The starting design was a helical minibinder of 85 residues, modelled against an AfsR/SARP family transcriptional regulator from Actinomycetes, or possibly one domain of it. All structures and effects described here were computed, and none was measured.

Target: MPLHFDLLGPLTVSRDGRPVALGSTKQQLVLAALLLRPGEAISANELMTMVWGDQSPASAAANLRTYLRGLRQALDCAAGERRRILTTSGGYLLRVEPDERDVDRFDAAAARGRAALAAGDPAAALPELALALGMWRG

Starting design: LKDKGSEAVKEIEKLQQELKGSLILSMLDLMGENLEKYKKNPKINKKLFKFKKKLQKAVEEGSDVEKLKELYKEMKEIVKEVKSQ

Modelled complex:
């Protein structure tokens, strides 16, 4: 089931065009951190700093595990599909397929515009740059 | 007979379109490169979205290079602010 992650505005996730419930604000901060560095392991300590800053409660590690469990329930679907949030020796990472993030589509459109400018074709570049710009939703 | 003034006007127009494209691309790069910082600072992210609406309108209206340079200065100030946080 394809997922779409929107970061260029309020954080939203959809599956087959339908919104996915993401839980609490702190749980969503964890997801946002993972989405900004897809495929990159982020340590538990770094995630706790992103959520609580210098004000981590004594229960921060347990709370983080609860948030990750909630995100796994929200993002993982059918049996046999690869899990999205993986635990590794370096921490937690989010597996993202190509073009699942609006940021990926933004980067691709900007790259096409850049290529057209390099080819001396600004008329071809402008629609791609306008497309990239339009992906920012607030 | 070809109008030599018409050819010069077309060349100037192409160069202006190239400069517009470069300015828009530069602003998009600044938006994308600092995404994590904008997500961490809601007040500055709100400024960024208001700026994005201005840029989008300018692009849709075919605004000239001078308007885009003005917007580029505004974008640089937003980047300076978010990096100072």
């Amino acid at each position: 089931m394809p997922l779409h992650f929107d970061l260029l505005g309020p954080l939203t996730v959809s599956r087959d065009g339908r919104p996915v419930a993401l839980g609490s604000t702190k749980q969503q901060l964890v997801l946002a951190a993972l989405l900004l560095r897809p495929g990159e392991a982020i340590s538990a300590n770094e995630l706790m700093t992103m959520v609580w800053g210098d004000q981590s409660p004594a229960s921060a590690a347990a709370n983080l595990r609860t948030y990750l469990r909630g995100l796994r329930q929200a993002l993982d679907c059918a049996a046999g599909e690869r899990r999205r949030i993986l635990t590794t020796s370096g921490g937690y990472l989010l597996r993202v397929e190509p073009d699942e993030r609006d940021v990926d589509r933004f980067d691709a459109a900007a790259a096409r515009g850049r290529a057209a400018l390099a080819a001396g074709d600004p008329a071809a570049a402008l629609p791609e740059l306008a497309l990239a710009l339009g992906m920012w939703r607030g | 007979l070809k109008d030599k003034g018409s050819e010069a006007v077309k060349e100037i127009e192409k160069l202006q379109q190239e400069l517009k494209g470069s300015l828009i691309l530069s602003m998009l790069d600044l938006m994308g490169e600092n995404l994590e910082k904008y997500k961490k600072n809601p007040k500055i992210n709100k400024k960024l979205f208001k700026f994005k609406k201005k840029l989008q309108k300018a692009v849709e209206e075919g605004s000239d290079v001078e308007k885009l340079k003005e917007l580029y200065k505004e974008m640089k100030e937003i980047v300076k602010e978010v990096k100072s946080q």

Binder helix 1 ran from target P122, across a hydrophobic surface including F106, L129, L133 and W136, to target L36 and R37. Binder helix 2 lay alongside, against target L133 and the W136–G138 loop.

## Step 1: L25->V and L55->I

Binder L25 rested against target R114, L117 and L129, and binder L55 against target L133. The pair was computed to be strongly unfavorable, and no reliable binding pose emerged. Both replacements branch close to the backbone, which may have disturbed the helices or their packing, but their effects could not be separated here.

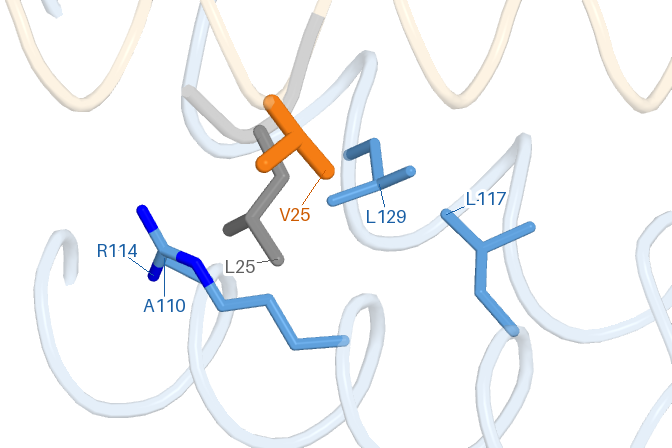
L25->V near target A110, R114, L117 and L129, with the old side chain in gray, the new one in orange and target residues in blue. Dashes in these pictures mark polar contacts in a single prediction; only those that persist from model to model count as bonds in the text.

## Step 2: Y38->F and K53->R

Neither Y38 in binder helix 1 nor K53 in helix 2 touched the target consistently. The double mutant ranked higher than the start and became the running best. Both new side chains also lacked steady target contacts, so the interface did not explain the gain, and neither mutation could be credited alone.

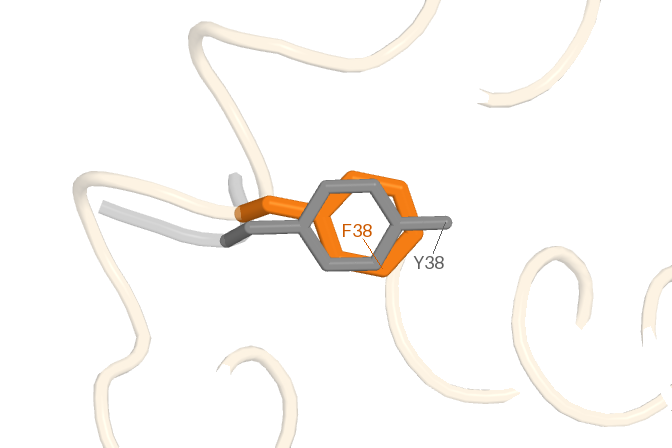
Y38->F, with no target residue near enough to draw.

## Step 3: N45->K and Y72->L

Binder N45, in helix 2, hydrogen-bonded to the backbone of target G138, while Y72 in helix 3 had no lasting target contact. The predicted effect was negative, and the pair was dropped. Neither new residue engaged the target, and binder L28 lost target A132, although binder K39 gained target L7. The missing hydrogen bond may have mattered, as may altered packing around binder position 72.

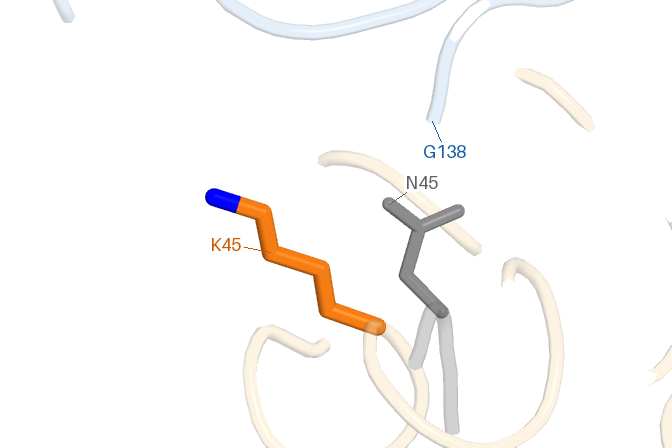
N45->K beside target G138.

## Step 4: L28->M

Binder L28 sat among target F106, L129, A132 and L133. Methionine ranked far lower than the running best. It reached target A110 but gave up A132, while binder L25 lost target L117 and binder Q56 lost target L133. A longer, unbranched chain probably fitted this hollow less well and unsettled the packing around it.

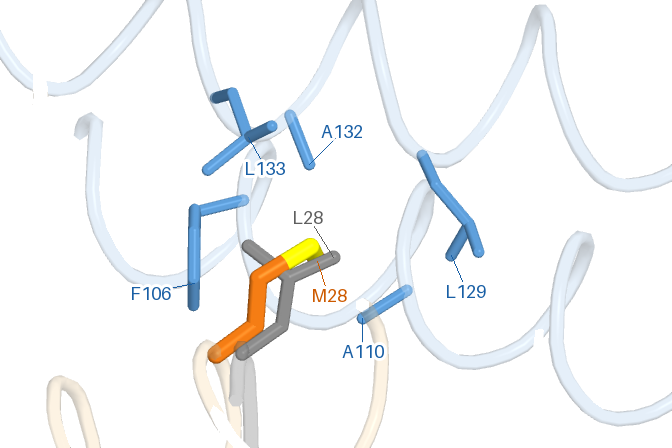
L28->M among target F106, A110, L129, A132 and L133.

## Step 5: E36->K

Binder E36 lay against target L36 and formed a salt bridge with target R37. Reversing its charge was expected to reduce affinity, so glutamate stayed. The lysine placed a positive charge near target R37, probably turning attraction into repulsion. Binder K40 was no longer close to that arginine, but this evidently did not compensate.

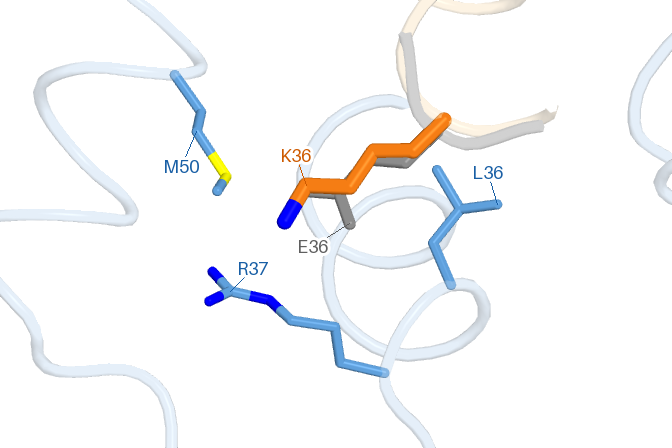
E36->K near target L36, R37 and M50.

## Step 6: F49->E

The ring of binder F49 covered target R137 and G138. The mutant underperformed the running best in silico. Glutamate touched only target G138 and formed no salt bridge with R137. Binder V59 gained target L133 as binder M31 lost it. The loop seemed better served by a broad nonpolar face than by a complementary charge.

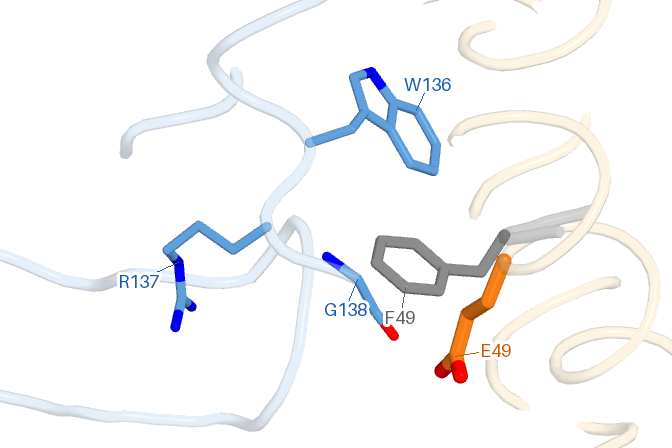
F49->E beside target W136, R137 and G138.

## Step 7: D29->P and L48->R

Binder D29 formed a salt bridge with target R114, and binder L48 leaned on target W136. The predicted effect was strongly negative, and both mutations were discarded. The binder adopted another pose, with its P29 against target L117 and its R48 lacking a steady partner. Proline may have distorted helix 1, or arginine may have been ill suited to covering the tryptophan.

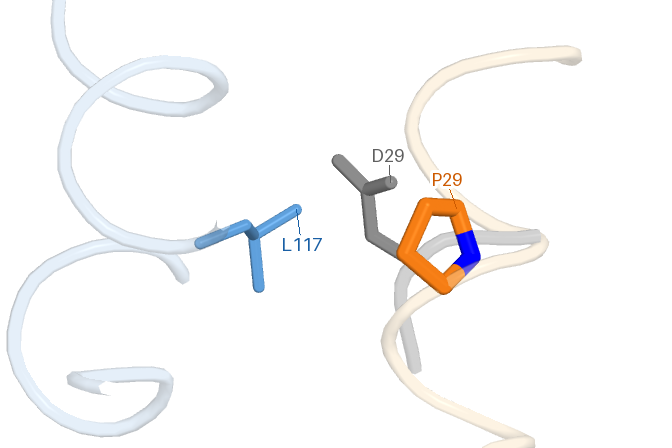
D29->P near target L117, with the old binder superposed on the new pose.

## Step 8: E18->D and L55->E

Binder E18 touched target P122, and binder L55 met target L133. This variant ranked far below the running best. The pose changed, and neither new residue held a target contact. Putting a carboxylate where two leucines had met was a plausible cause, although the mutation at binder position 18 was not tested separately.

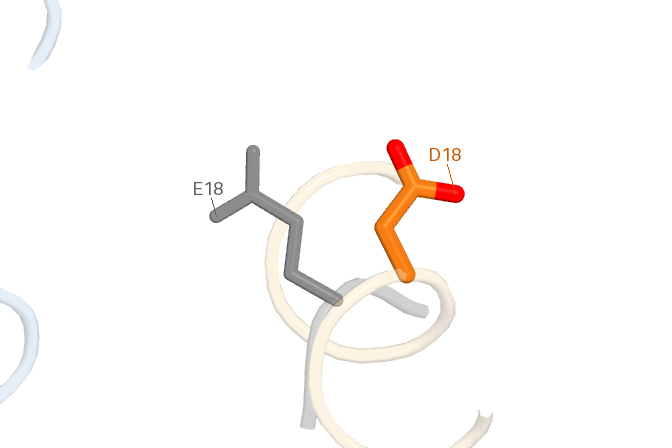
E18->D, with the old binder superposed on the new pose and no target residue close enough to draw.

## Step 9: E18->G and D29->S

These mutations removed binder E18 from beside target P122 and binder D29 from its salt bridge with target R114. The predicted effect was neutral, and the running best was unchanged. Glycine only grazed target L117 and P122, while serine hydrogen-bonded to R114. Neither acid appeared essential, which pointed toward binder L55->E in step 8 and away from the lost salt bridge in step 7.

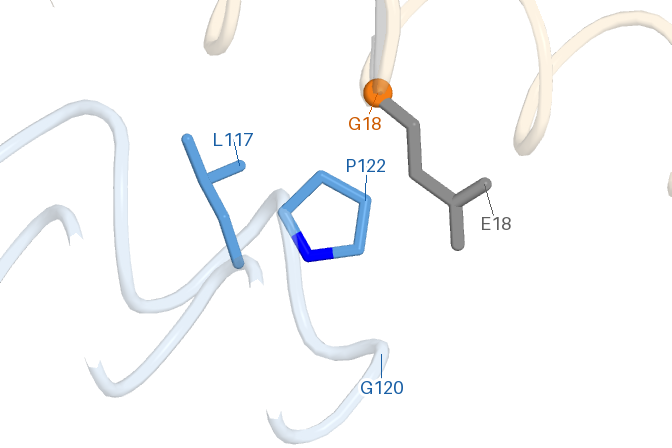
E18->G near target L117, G120 and P122.

## Step 10: Q56->L

Binder Q56, in helix 2, lay against target L133. Leucine was computed to be unfavorable and was not kept. It touched the same target residue and gained no other, so the contacts gave no clear reason for the decline.

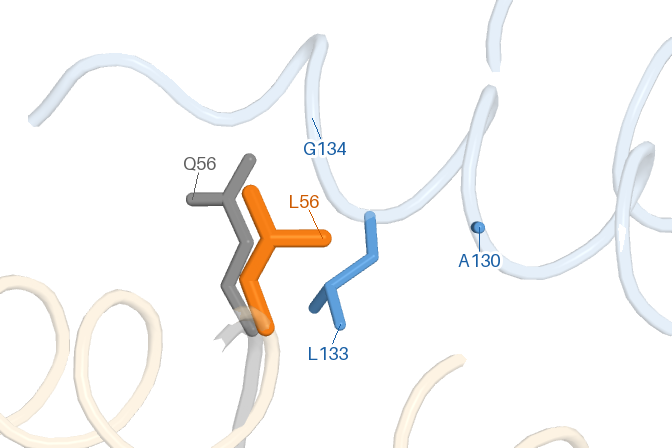
Q56->L near target A130, L133 and G134.

## Step 11: L55->Y

Binder L55, in contact with target L133, was replaced on its own by an aromatic residue. The mutation was expected to reduce affinity sharply. Tyrosine still met target L133, but binder M31 lost its contact there, while binder Q17 gained target L126. The bulky ring probably crowded the region where both binder helices converged on L133.

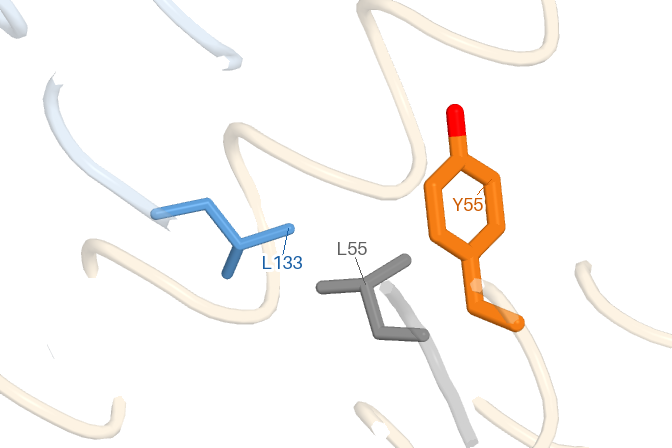
L55->Y against target L133.

## Step 12: N45->Y

Binder N45 reached the target through its hydrogen bond to the G138 backbone. The tyrosine variant outperformed the running best in silico and replaced it. Y45 lay against target G9 and W136 and hydrogen-bonded to the backbone of R137, and binder F49 now also reached W136. Tyrosine probably suited these loops because it added nonpolar surface while still bonding to the backbone, whereas lysine in step 3 had done neither.

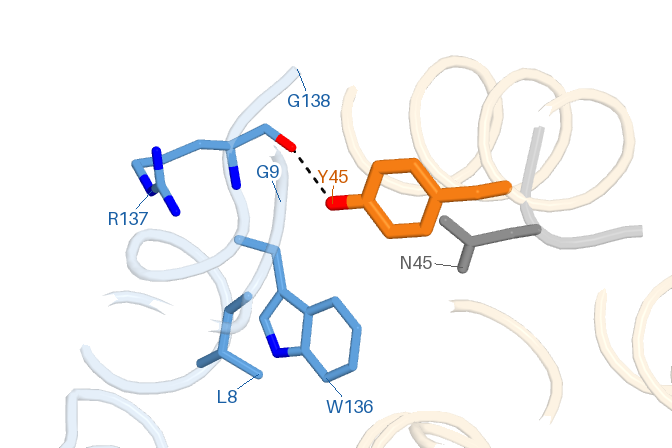
N45->Y among target L8, G9, W136, R137 and G138.

## Step 13: G32->S

Binder G32, in helix 1, made only glancing contact with target F106 and W136. Serine ranked level with the running best and was not adopted. It settled against target F106, and binder K40 reached target M50. There was apparently room for a small side chain, but little to gain from this one.

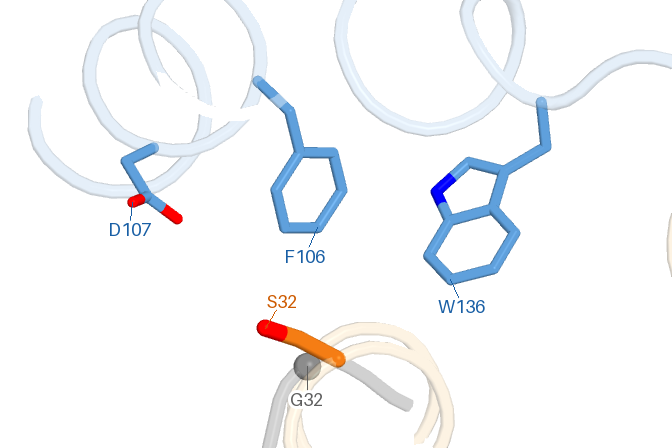
G32->S near target F106, D107 and W136.

## Step 14: K39->I

Binder K39, in helix 1, hydrogen-bonded to the backbone of target L7 and G9. Isoleucine was expected to enhance affinity and was carried forward. It gave up those bonds and nestled against target A32 and L36, while binder K40 gained target M50. In such nonpolar surroundings, hydrophobic packing was probably worth more than bonds that required partly burying a charge.

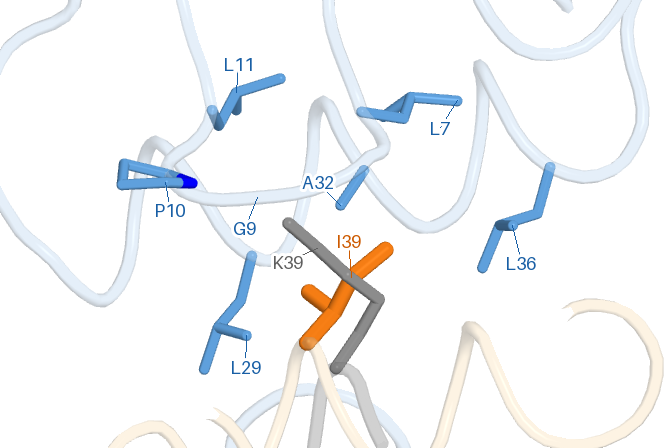
K39->I among target L7, G9, L29, A32 and L36.

## Step 15: L25->V

Binder L25, which spanned target R114, L117 and L129, was now shortened without a second mutation. The change was computed to be neutral, and leucine stayed. Valine kept only target L129, so the other contacts seemed dispensable. This made binder L55->I the likelier cause of the loss in step 1, although the surrounding design had since changed.

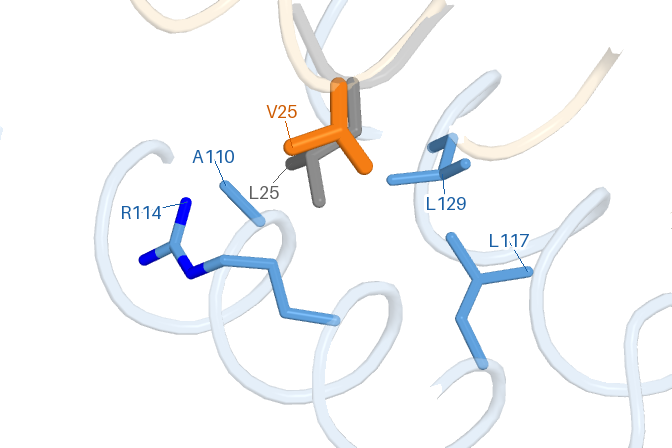
L25->V near target A110, R114, L117 and L129.

## Step 16: Q56->L

Binder Q56, still against target L133, was mutated again in the newer running best. The variant performed about equally in silico and was set aside. Leucine now touched target A130 as well as L133, which may have offset the cost seen in step 10. In neither background was it predicted to improve on glutamine.

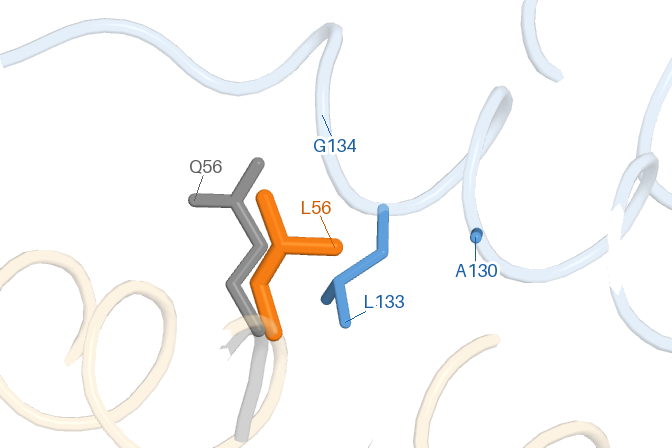
Q56->L beside target A130, L133 and G134.

## Step 17: F49->K and L55->P

Binder F49 covered target W136, R137 and G138, and binder L55 adjoined target L133. The pair underperformed severely in silico, and no dependable pose was found. Proline probably disrupted helix 2, while lysine removed an aromatic face and may have been repelled by target R137. Either could have contributed.

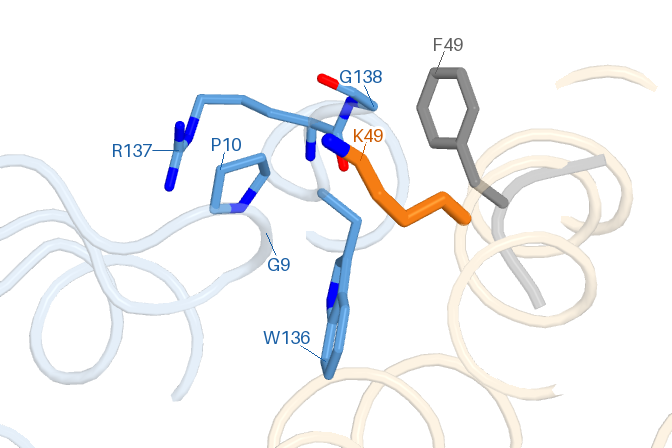
F49->K near target G9, W136, R137 and G138, with the variant superposed on the earlier design's pose.

## Step 18: I39->L

Binder I39 sat against target A32 and L36. Its isomer was expected to leave affinity about the same, and isoleucine was retained. Leucine held target L36 but not A32, suggesting that aliphatic character mattered more here than exact shape.

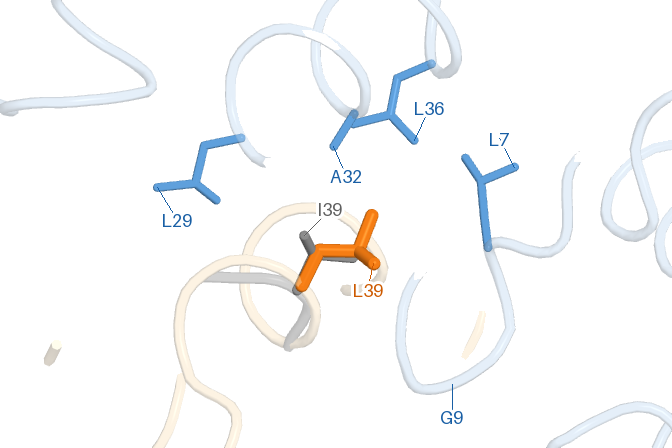
I39->L near target L7, G9, L29, A32 and L36.

## The final design and what the target favored

The best design overall came from step 14. It carried Y38->F, K39->I, N45->Y and K53->R and ranked far higher than the start, with a confidently predicted interface.

Final design: LKDKGSEAVKEIEKLQQELKGSLILSMLDLMGENLEKFIKNPKIYKKLFKFKRKLQKAVEEGSDVEKLKELYKEMKEIVKEVKSQ

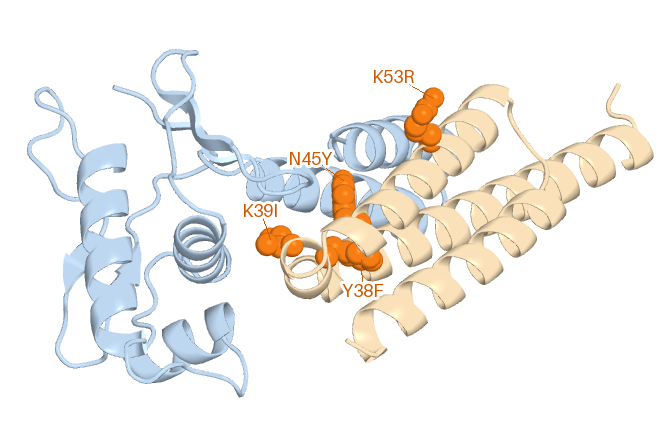
The final complex, with the target in pale blue, the binder in pale orange and side chains that differ from the start as orange spheres.

The predictions favored a hydrophobic center over target F106, L129, L133 and W136, supplied by binder L28, M31, L35, L48 and L55. Leucine was preferred at binder position 28, where even methionine was costly, and at 55, where every replacement fared far worse, though only tyrosine was tested alone. Binder M31 and L35 were never varied, nor was K52, which hydrogen-bonded to the backbone of target W136.

Around this center, the predictions favored aromatic residues against the target's W136–G138 loop: phenylalanine at binder position 49, and at 45 a tyrosine that could also bond to the backbone. Target A32 and L36 called for an aliphatic residue at binder position 39. Glutamate was preferred to lysine at binder position 36, although its salt bridge to target R37 was absent from the final model. Binder positions 18, 25, 29 and 32 tolerated some substitutions, and leucine at 56 offered no advantage.

The predictions argued against extra bulk at the center and a positive charge at binder position 36. Variants that put charges in place of hydrophobic contacts, or prolines within the interface helices, also ranked lower, although most of these carried a second mutation.